The binder covers a largely hydrophobic surface on a DUF7734 domain-containing protein from an unclassified Synechococcus, where β-strands and neighbouring loops present phenylalanine, leucine and proline side chains among a few polar groups. All structures and binding outcomes here come from computation rather than experiment.

Target sequence: MVSELLDRLEEISRSRPDRVLRLTGDLPGDSGMEPFELLIFRGFSSSVSHPTGFDPDQPALPESARLEAAELLQGPLNPAAEQRLAGPMEPQLLLDPARWG

Starting design, an 81-residue minibinder: GKSIFDRLKELFEEKLDEFAKNREAILDFVRELKKHFDPNSPAARRGLEELKLMAEMYGGNIPKELLKRLFDRMERIYRSQ

The binder's third helix makes most of the starting contacts, running from target Phe54 and Pro56, across Phe44 and Phe41, to Leu77. The following loop meets target Asn78 and Pro79, and the fourth helix reaches target Val48, Thr52 and Phe54. Each design is made from the running best, initially the starting design, and compared with it.

## Design 1

Rate E49K, M57F, R69A and R73Q together: helps, hurts, or neutral?

Result: Hurts predicted binding badly. In the starting binder, Glu49 rests against target Phe44, Met57 sits among target Val20, Leu39, Phe41 and Leu77, and Arg69 and Arg73 hydrogen-bond to the target's Val48 backbone and Thr52, respectively. The variant cannot be placed reliably, so its contacts are unknown. A rigid ring at 57 may fit poorly, but no single substitution can be blamed, and none is kept.

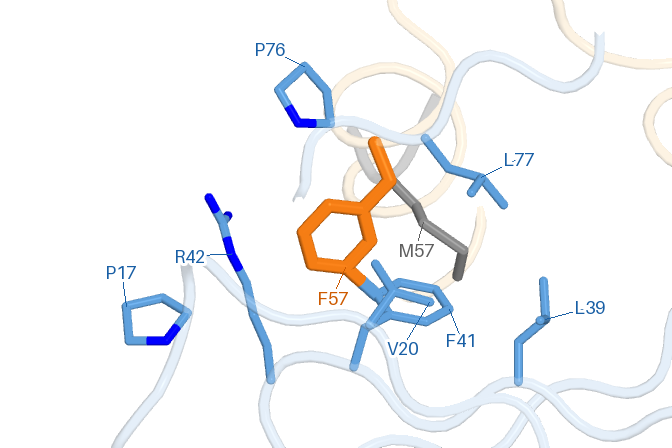
M57F near target Val20, Leu39, Phe41 and Leu77, with the old side chain gray, the new one orange and target residues blue. In every panel, a dashed line is a polar contact in that particular model; the text counts only contacts that most of the models share.

## Design 2

Is binding predicted to be better after S80A, or not?

Result: Not better; about the same. Binder position 80, in the fourth helix, has no lasting contact with the target as serine or alanine, so losing the hydroxyl probably costs the interface nothing. The starting design stays.

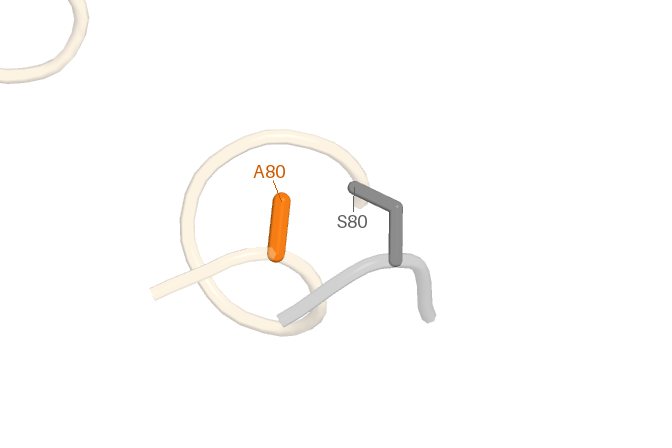
S80A, with no target residue close enough to be drawn.

## Design 3

Could you tell me how binding shifts, if at all, with K64P?

Result: It doesn't shift appreciably in the prediction. Neither lysine nor the more rigid proline engages the target from the start of the fourth helix. Elsewhere, binder Arg73 gains packing against target Thr52 and a hydrogen bond to its backbone, without evident benefit. K64P is not kept.

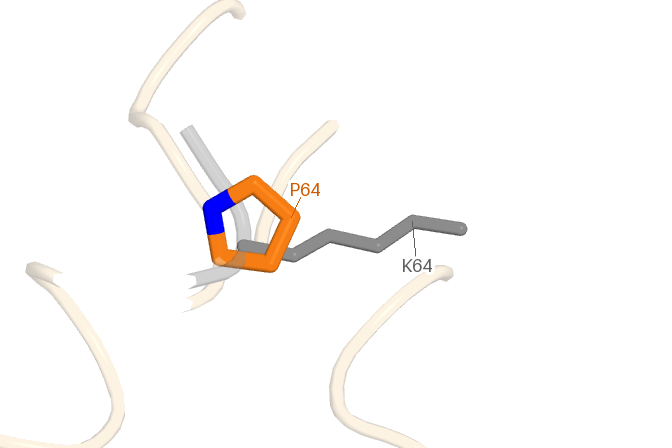
K64P, with no target residue near enough to appear.

## Design 4

Do E49G, M57Q, R69K and R73E help, hurt, or make no difference?

Result: They hurt predicted binding. Glycine removes the binder side chain that lies against target Phe44, and glutamine puts a polar amide where Met57 meets hydrophobic residues. Both arginines that hydrogen-bond from the fourth helix are replaced too. Any of these could contribute, but the variant's placement is too uncertain to say. The starting design remains the running best.

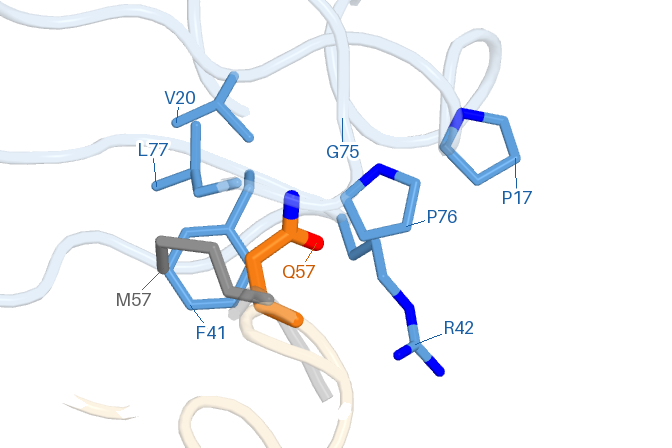
M57Q near target Val20, Phe41, Arg42 and Leu77.

## Design 5

Is binding better after P42K, L53I, M57I and R73N, or not?

Result: Better, yes, by a large predicted margin. Binder Lys42 still meets target Pro56, and Ile53 still lies against target Phe41 and Phe44. Ile57 keeps methionine's hydrophobic neighbours and the backbone-to-backbone hydrogen bond with target Leu77. Asn73 gives up arginine's hydrogen bond and only grazes target Thr52 and Phe54, while binder Tyr58 gains contact with target Leu39.

The contacts change too little to explain so large a gain. Isoleucine, branched and less flexible, may fit this surface more snugly, though no substitution is tested alone. All four carry forward in the new running best.

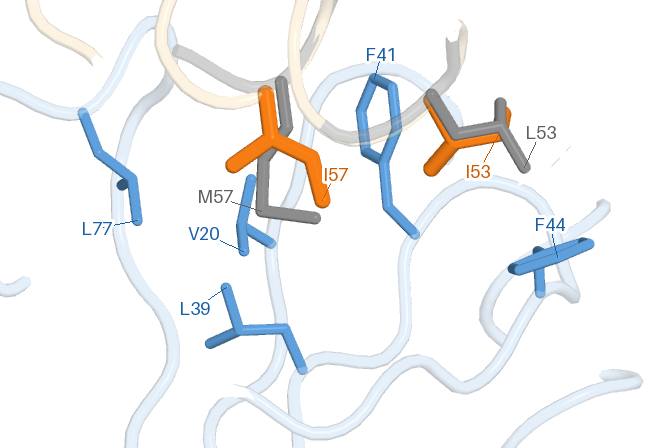
M57I and L53I with target Val20, Leu39, Phe41, Phe44 and Leu77.

## Design 6

How does binding shift, if at all, with I57V, N61Q, R69K and R76Q?

Result: It shifts downward in the prediction. Binder Val57, a carbon smaller than isoleucine, no longer reaches target Val20. In the binder's loop, Gln61 only brushes target Asn78, where asparagine sits firmly. Lys69 hydrogen-bonds to the target backbone at Ser47 and His50 instead of Ser47 and Val48, and Gln76 loses arginine's faint contacts. Looser packing is a plausible cause, and the set is dropped.

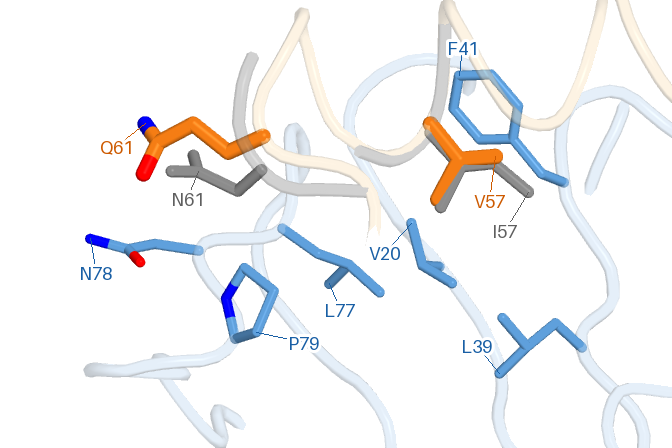
I57V and N61Q with target Val20, Phe41, Leu77, Asn78 and Pro79.

## Design 7

Rate R46M, M54L, Y58Q and N61R: helps, hurts, or neutral?

Result: Hurts, with a large predicted loss. In the running best, Arg46 lies on target Phe44 and hydrogen-bonds to the Ser45 backbone. Binder Met54 meets target Leu39 and Ser46, Tyr58 covers target Leu39, Leu77 and Pro79, and Asn61 meets target Asn78. No dependable arrangement emerges for the variant. Losing arginine's hydrogen bond and tyrosine's broad ring could both matter. Design 5 stays.

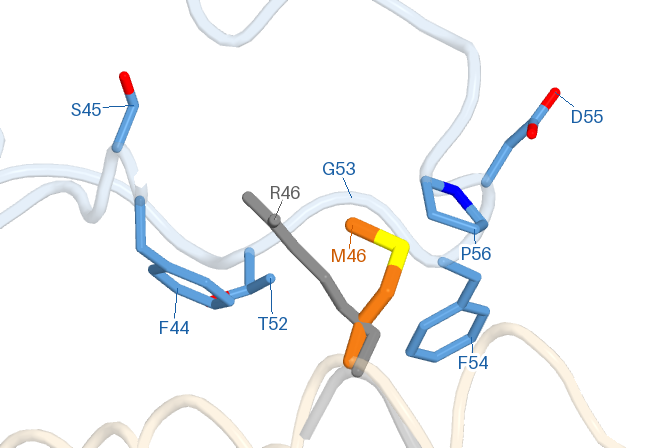
R46M, laid onto the earlier design's pose, near target Phe44, Ser45, Phe54 and Pro56.

## Design 8

Is binding better after R46V, E50M, I53V and L66M, or not?

Result: Not. It's predicted to be far worse. Binder Glu50 hydrogen-bonds to target Ser46 and Thr52, a role methionine is poorly equipped for. Valine cannot replace Arg46's bond to target Ser45, and at 53 it offers less surface to target Phe41 and Phe44. Binder Leu66 only skims target Ser47 and Val48 beforehand. With no trustworthy model of the new complex, these causes are inferences. Nothing carries forward.

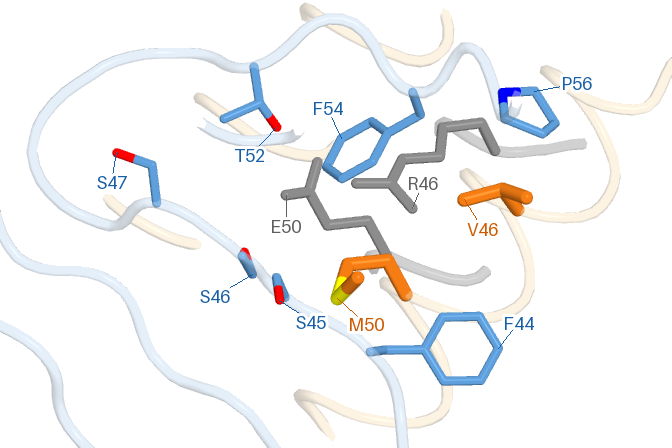
E50M and R46V near target Phe44, Ser45, Ser46 and Thr52.

## Design 9

Can you tell me how binding shifts, if at all, with E50N and I57W?

Result: Predicted binding shifts sharply downward. Asparagine is shorter than glutamate and uncharged, so it may miss target Ser46 and Thr52. Tryptophan may be too bulky for isoleucine's place among target Val20, Leu39, Phe41 and Leu77. The binder's position is uncertain, leaving both ideas unconfirmed, and Design 5 stays.

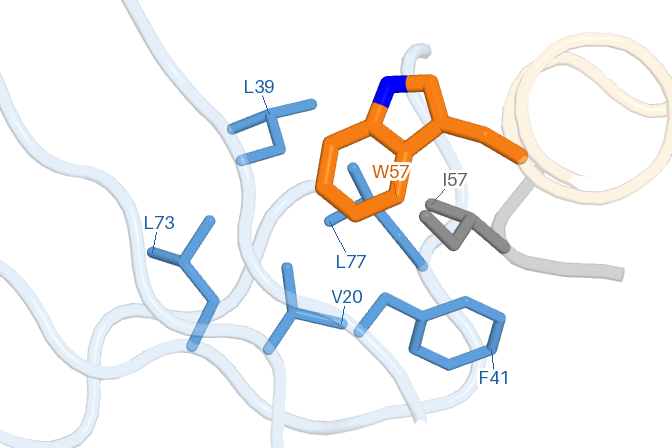
I57W near target Val20, Leu39, Phe41 and Leu77.

## Design 10

Do R46Y, E50K, Y58R and R76I help, hurt, or make no difference?

Result: They hurt predicted binding severely. The binder loses the hydrogen-bonding side chains of Arg46 and Glu50, and a charge replaces the Tyr58 ring beside target Leu39, Leu77 and Pro79. Binder Arg76 has only glancing contacts to lose. The first three changes seem likelier causes, but the new interface cannot be modelled with confidence. All four are dropped.

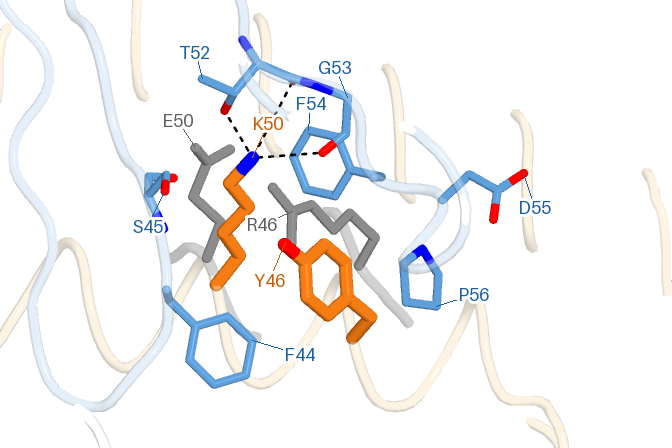
E50K and R46Y near target Phe44, Ser45, Thr52 and Phe54.

## Design 11

Is binding better after E50K and L66R, or not?

Result: Not. The prediction is far worse. Binder Lys50 still lies against target Phe44, Ser46 and Thr52 and hydrogen-bonds to Thr52, but the bond to Ser46 is gone. Binder Arg46 also loses its packing against target Phe44, and binder Met54 against target Ser46. Arg66 gains a salt bridge with target Glu37 and firmer contact with Val48. Disruption around position 50 probably outweighs those gains. Neither substitution is kept.

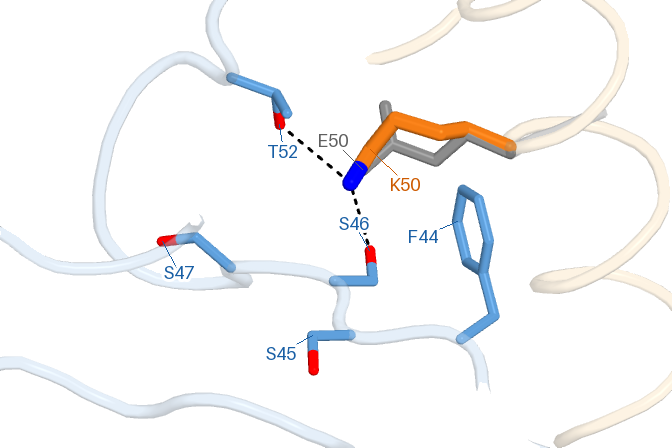
E50K with target Phe44, Ser46 and Thr52.

## Design 12

How does binding shift, if at all, with R76A?

Result: Predicted binding stays about level. In the binder's fourth helix, Arg76 grazes target Pro51, Thr52 and Phe54, whereas alanine settles against Phe54. A small hydrophobic contact seems an even trade for those faint ones. Design 5 remains the running best.

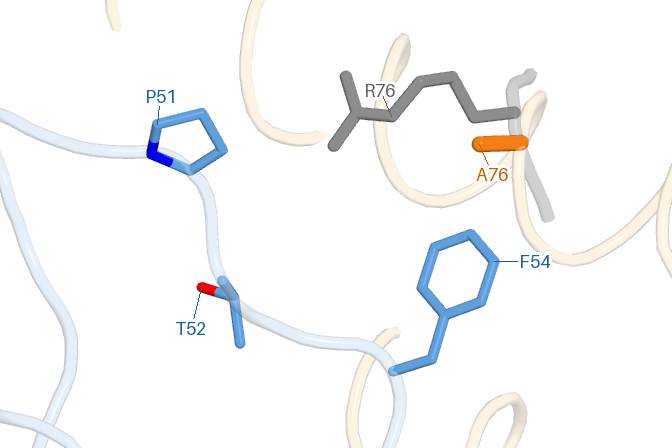
R76A with target Pro51, Thr52 and Phe54.

## Design 13

Rate E56I: helps, hurts, or neutral?

Result: Helps predicted binding. Binder Glu56, in the third helix, forms a salt bridge with target Arg42 in the starting design, but in the running best it only brushes target Phe41, Arg42 and Pro76. Isoleucine rests directly against Phe41. The gain likely comes from exchanging an underused charge for a nonpolar side chain that covers the aromatic ring. E56I carries forward.

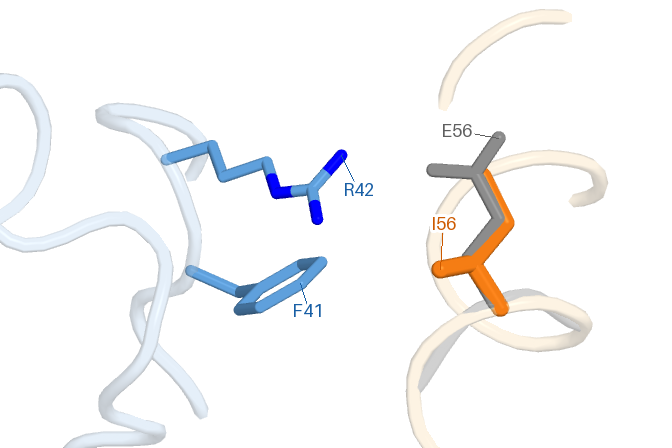
E56I with target Phe41 and Arg42.

## Design 14

Is binding better after R23K and E49K, or not?

Result: Better, yes, as modelled. Binder position 23, in the second helix, has no persistent target contact with either residue. At 49, lysine lies against target Phe44 as glutamate does. Its longer hydrocarbon stretch and positive charge may suit the ring, but the contacts don't explain the gain or separate the two substitutions. E49K also appears in the poorly faring Design 1, with different companions. Both substitutions join the running best.

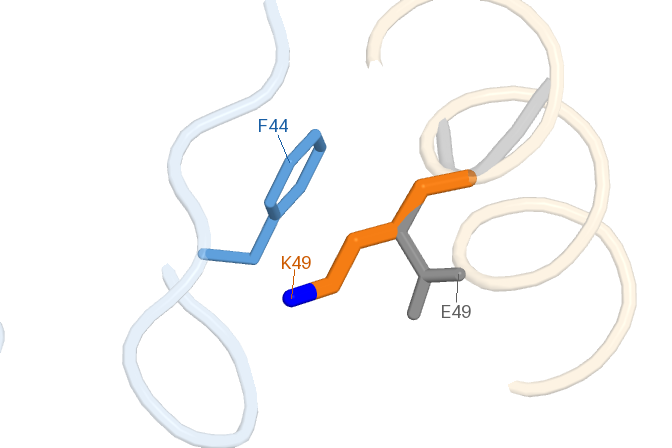
E49K with target Phe44.

## Design 15

Could you tell me how binding shifts, if at all, with R76A in this running best?

Result: It doesn't shift noticeably in the prediction. Binder Arg76 now only skims target Pro51, and alanine again meets target Phe54. As in Design 12, that contact brings no clear advantage, so arginine stays.

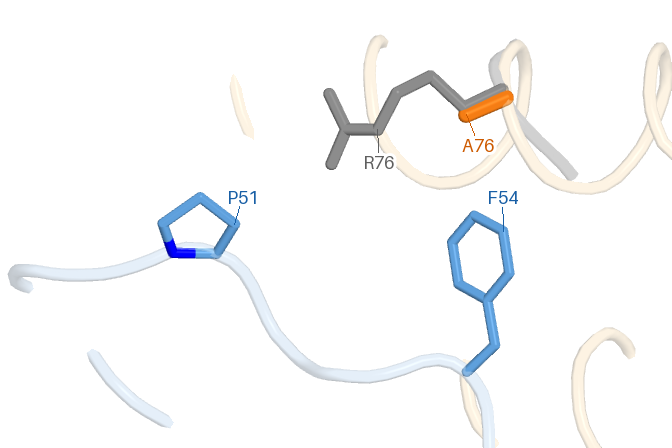
R76A with target Pro51 and Phe54.

## Design 16

Rate K2E with R76A: helps, hurts, or neutral?

Result: Neutral for predicted binding. Binder position 2, in the loop that starts the chain, makes no stable target contact with either charge. Ala76 again trades a light touch on target Pro51 for contact with Phe54. Neither substitution is kept.

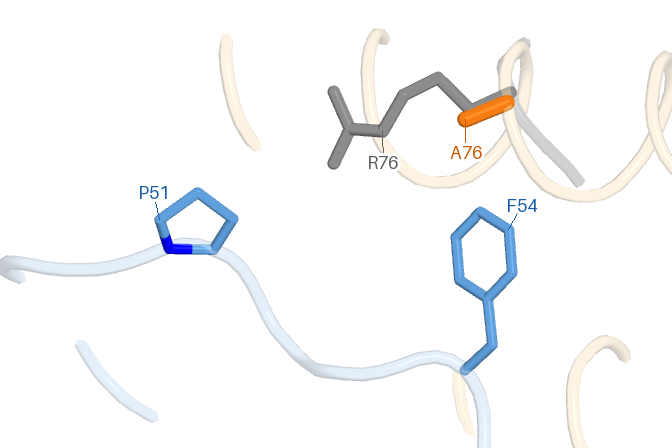
R76A beside target Pro51 and Phe54.

## What does this target want from a binder?

The overall best is Design 14, which carries R23K, P42K, E49K, L53I, E56I, M57I and R73N. It is predicted to bind far better than the starting design, and its interface is modelled with confidence.

Final sequence: GKSIFDRLKELFEEKLDEFAKNKEAILDFVRELKKHFDPNSKAARRGLKELKIMAIIYGGNIPKELLKRLFDNMERIYRSQ

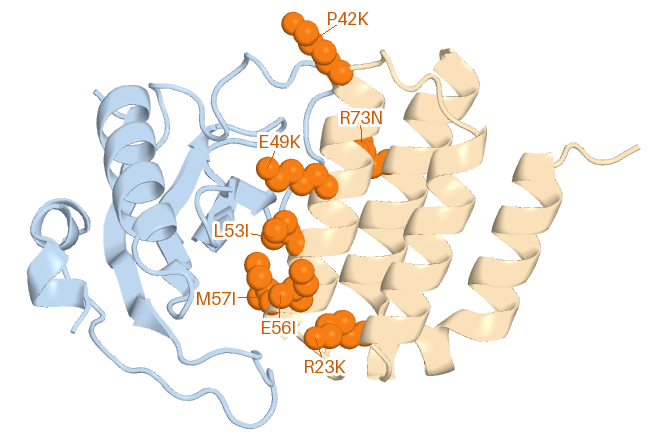
The whole final complex, with the target pale blue, the binder pale orange and side chains that differ from the start as orange spheres.

The predictions favor a hydrophobic face on the binder's third helix. Isoleucines at 53, 56 and 57 surround target Phe41, with Met54 and Tyr58 against target Leu39; only Ile56 has its benefit shown alone. Position 57 also bonds backbone to backbone with target Leu77 and seems to want a medium-sized aliphatic side chain. Designs with phenylalanine, tryptophan, glutamine or valine there fare worse, though always alongside other substitutions.

Beside that face, the predictions favor keeping binder Arg46 and Glu50, which flank target Phe44 and, in the final complex, hydrogen-bond to the target's Ser45 backbone and Thr52, respectively. Every combination that replaces either of them, or the Tyr58 ring, is predicted to bind far worse, so such changes look best avoided, even when a salt bridge appears elsewhere. Binder Lys49 is also compatible with target Phe44.

Around the rim, binder Lys42 meets target Pro56, Ala43 and Ile77 meet target Phe54, and Asn61 and Pro63 meet target Asn78 and Pro79. The substitutions K2E, K64P, R76A and S80A offer no clear predicted gain.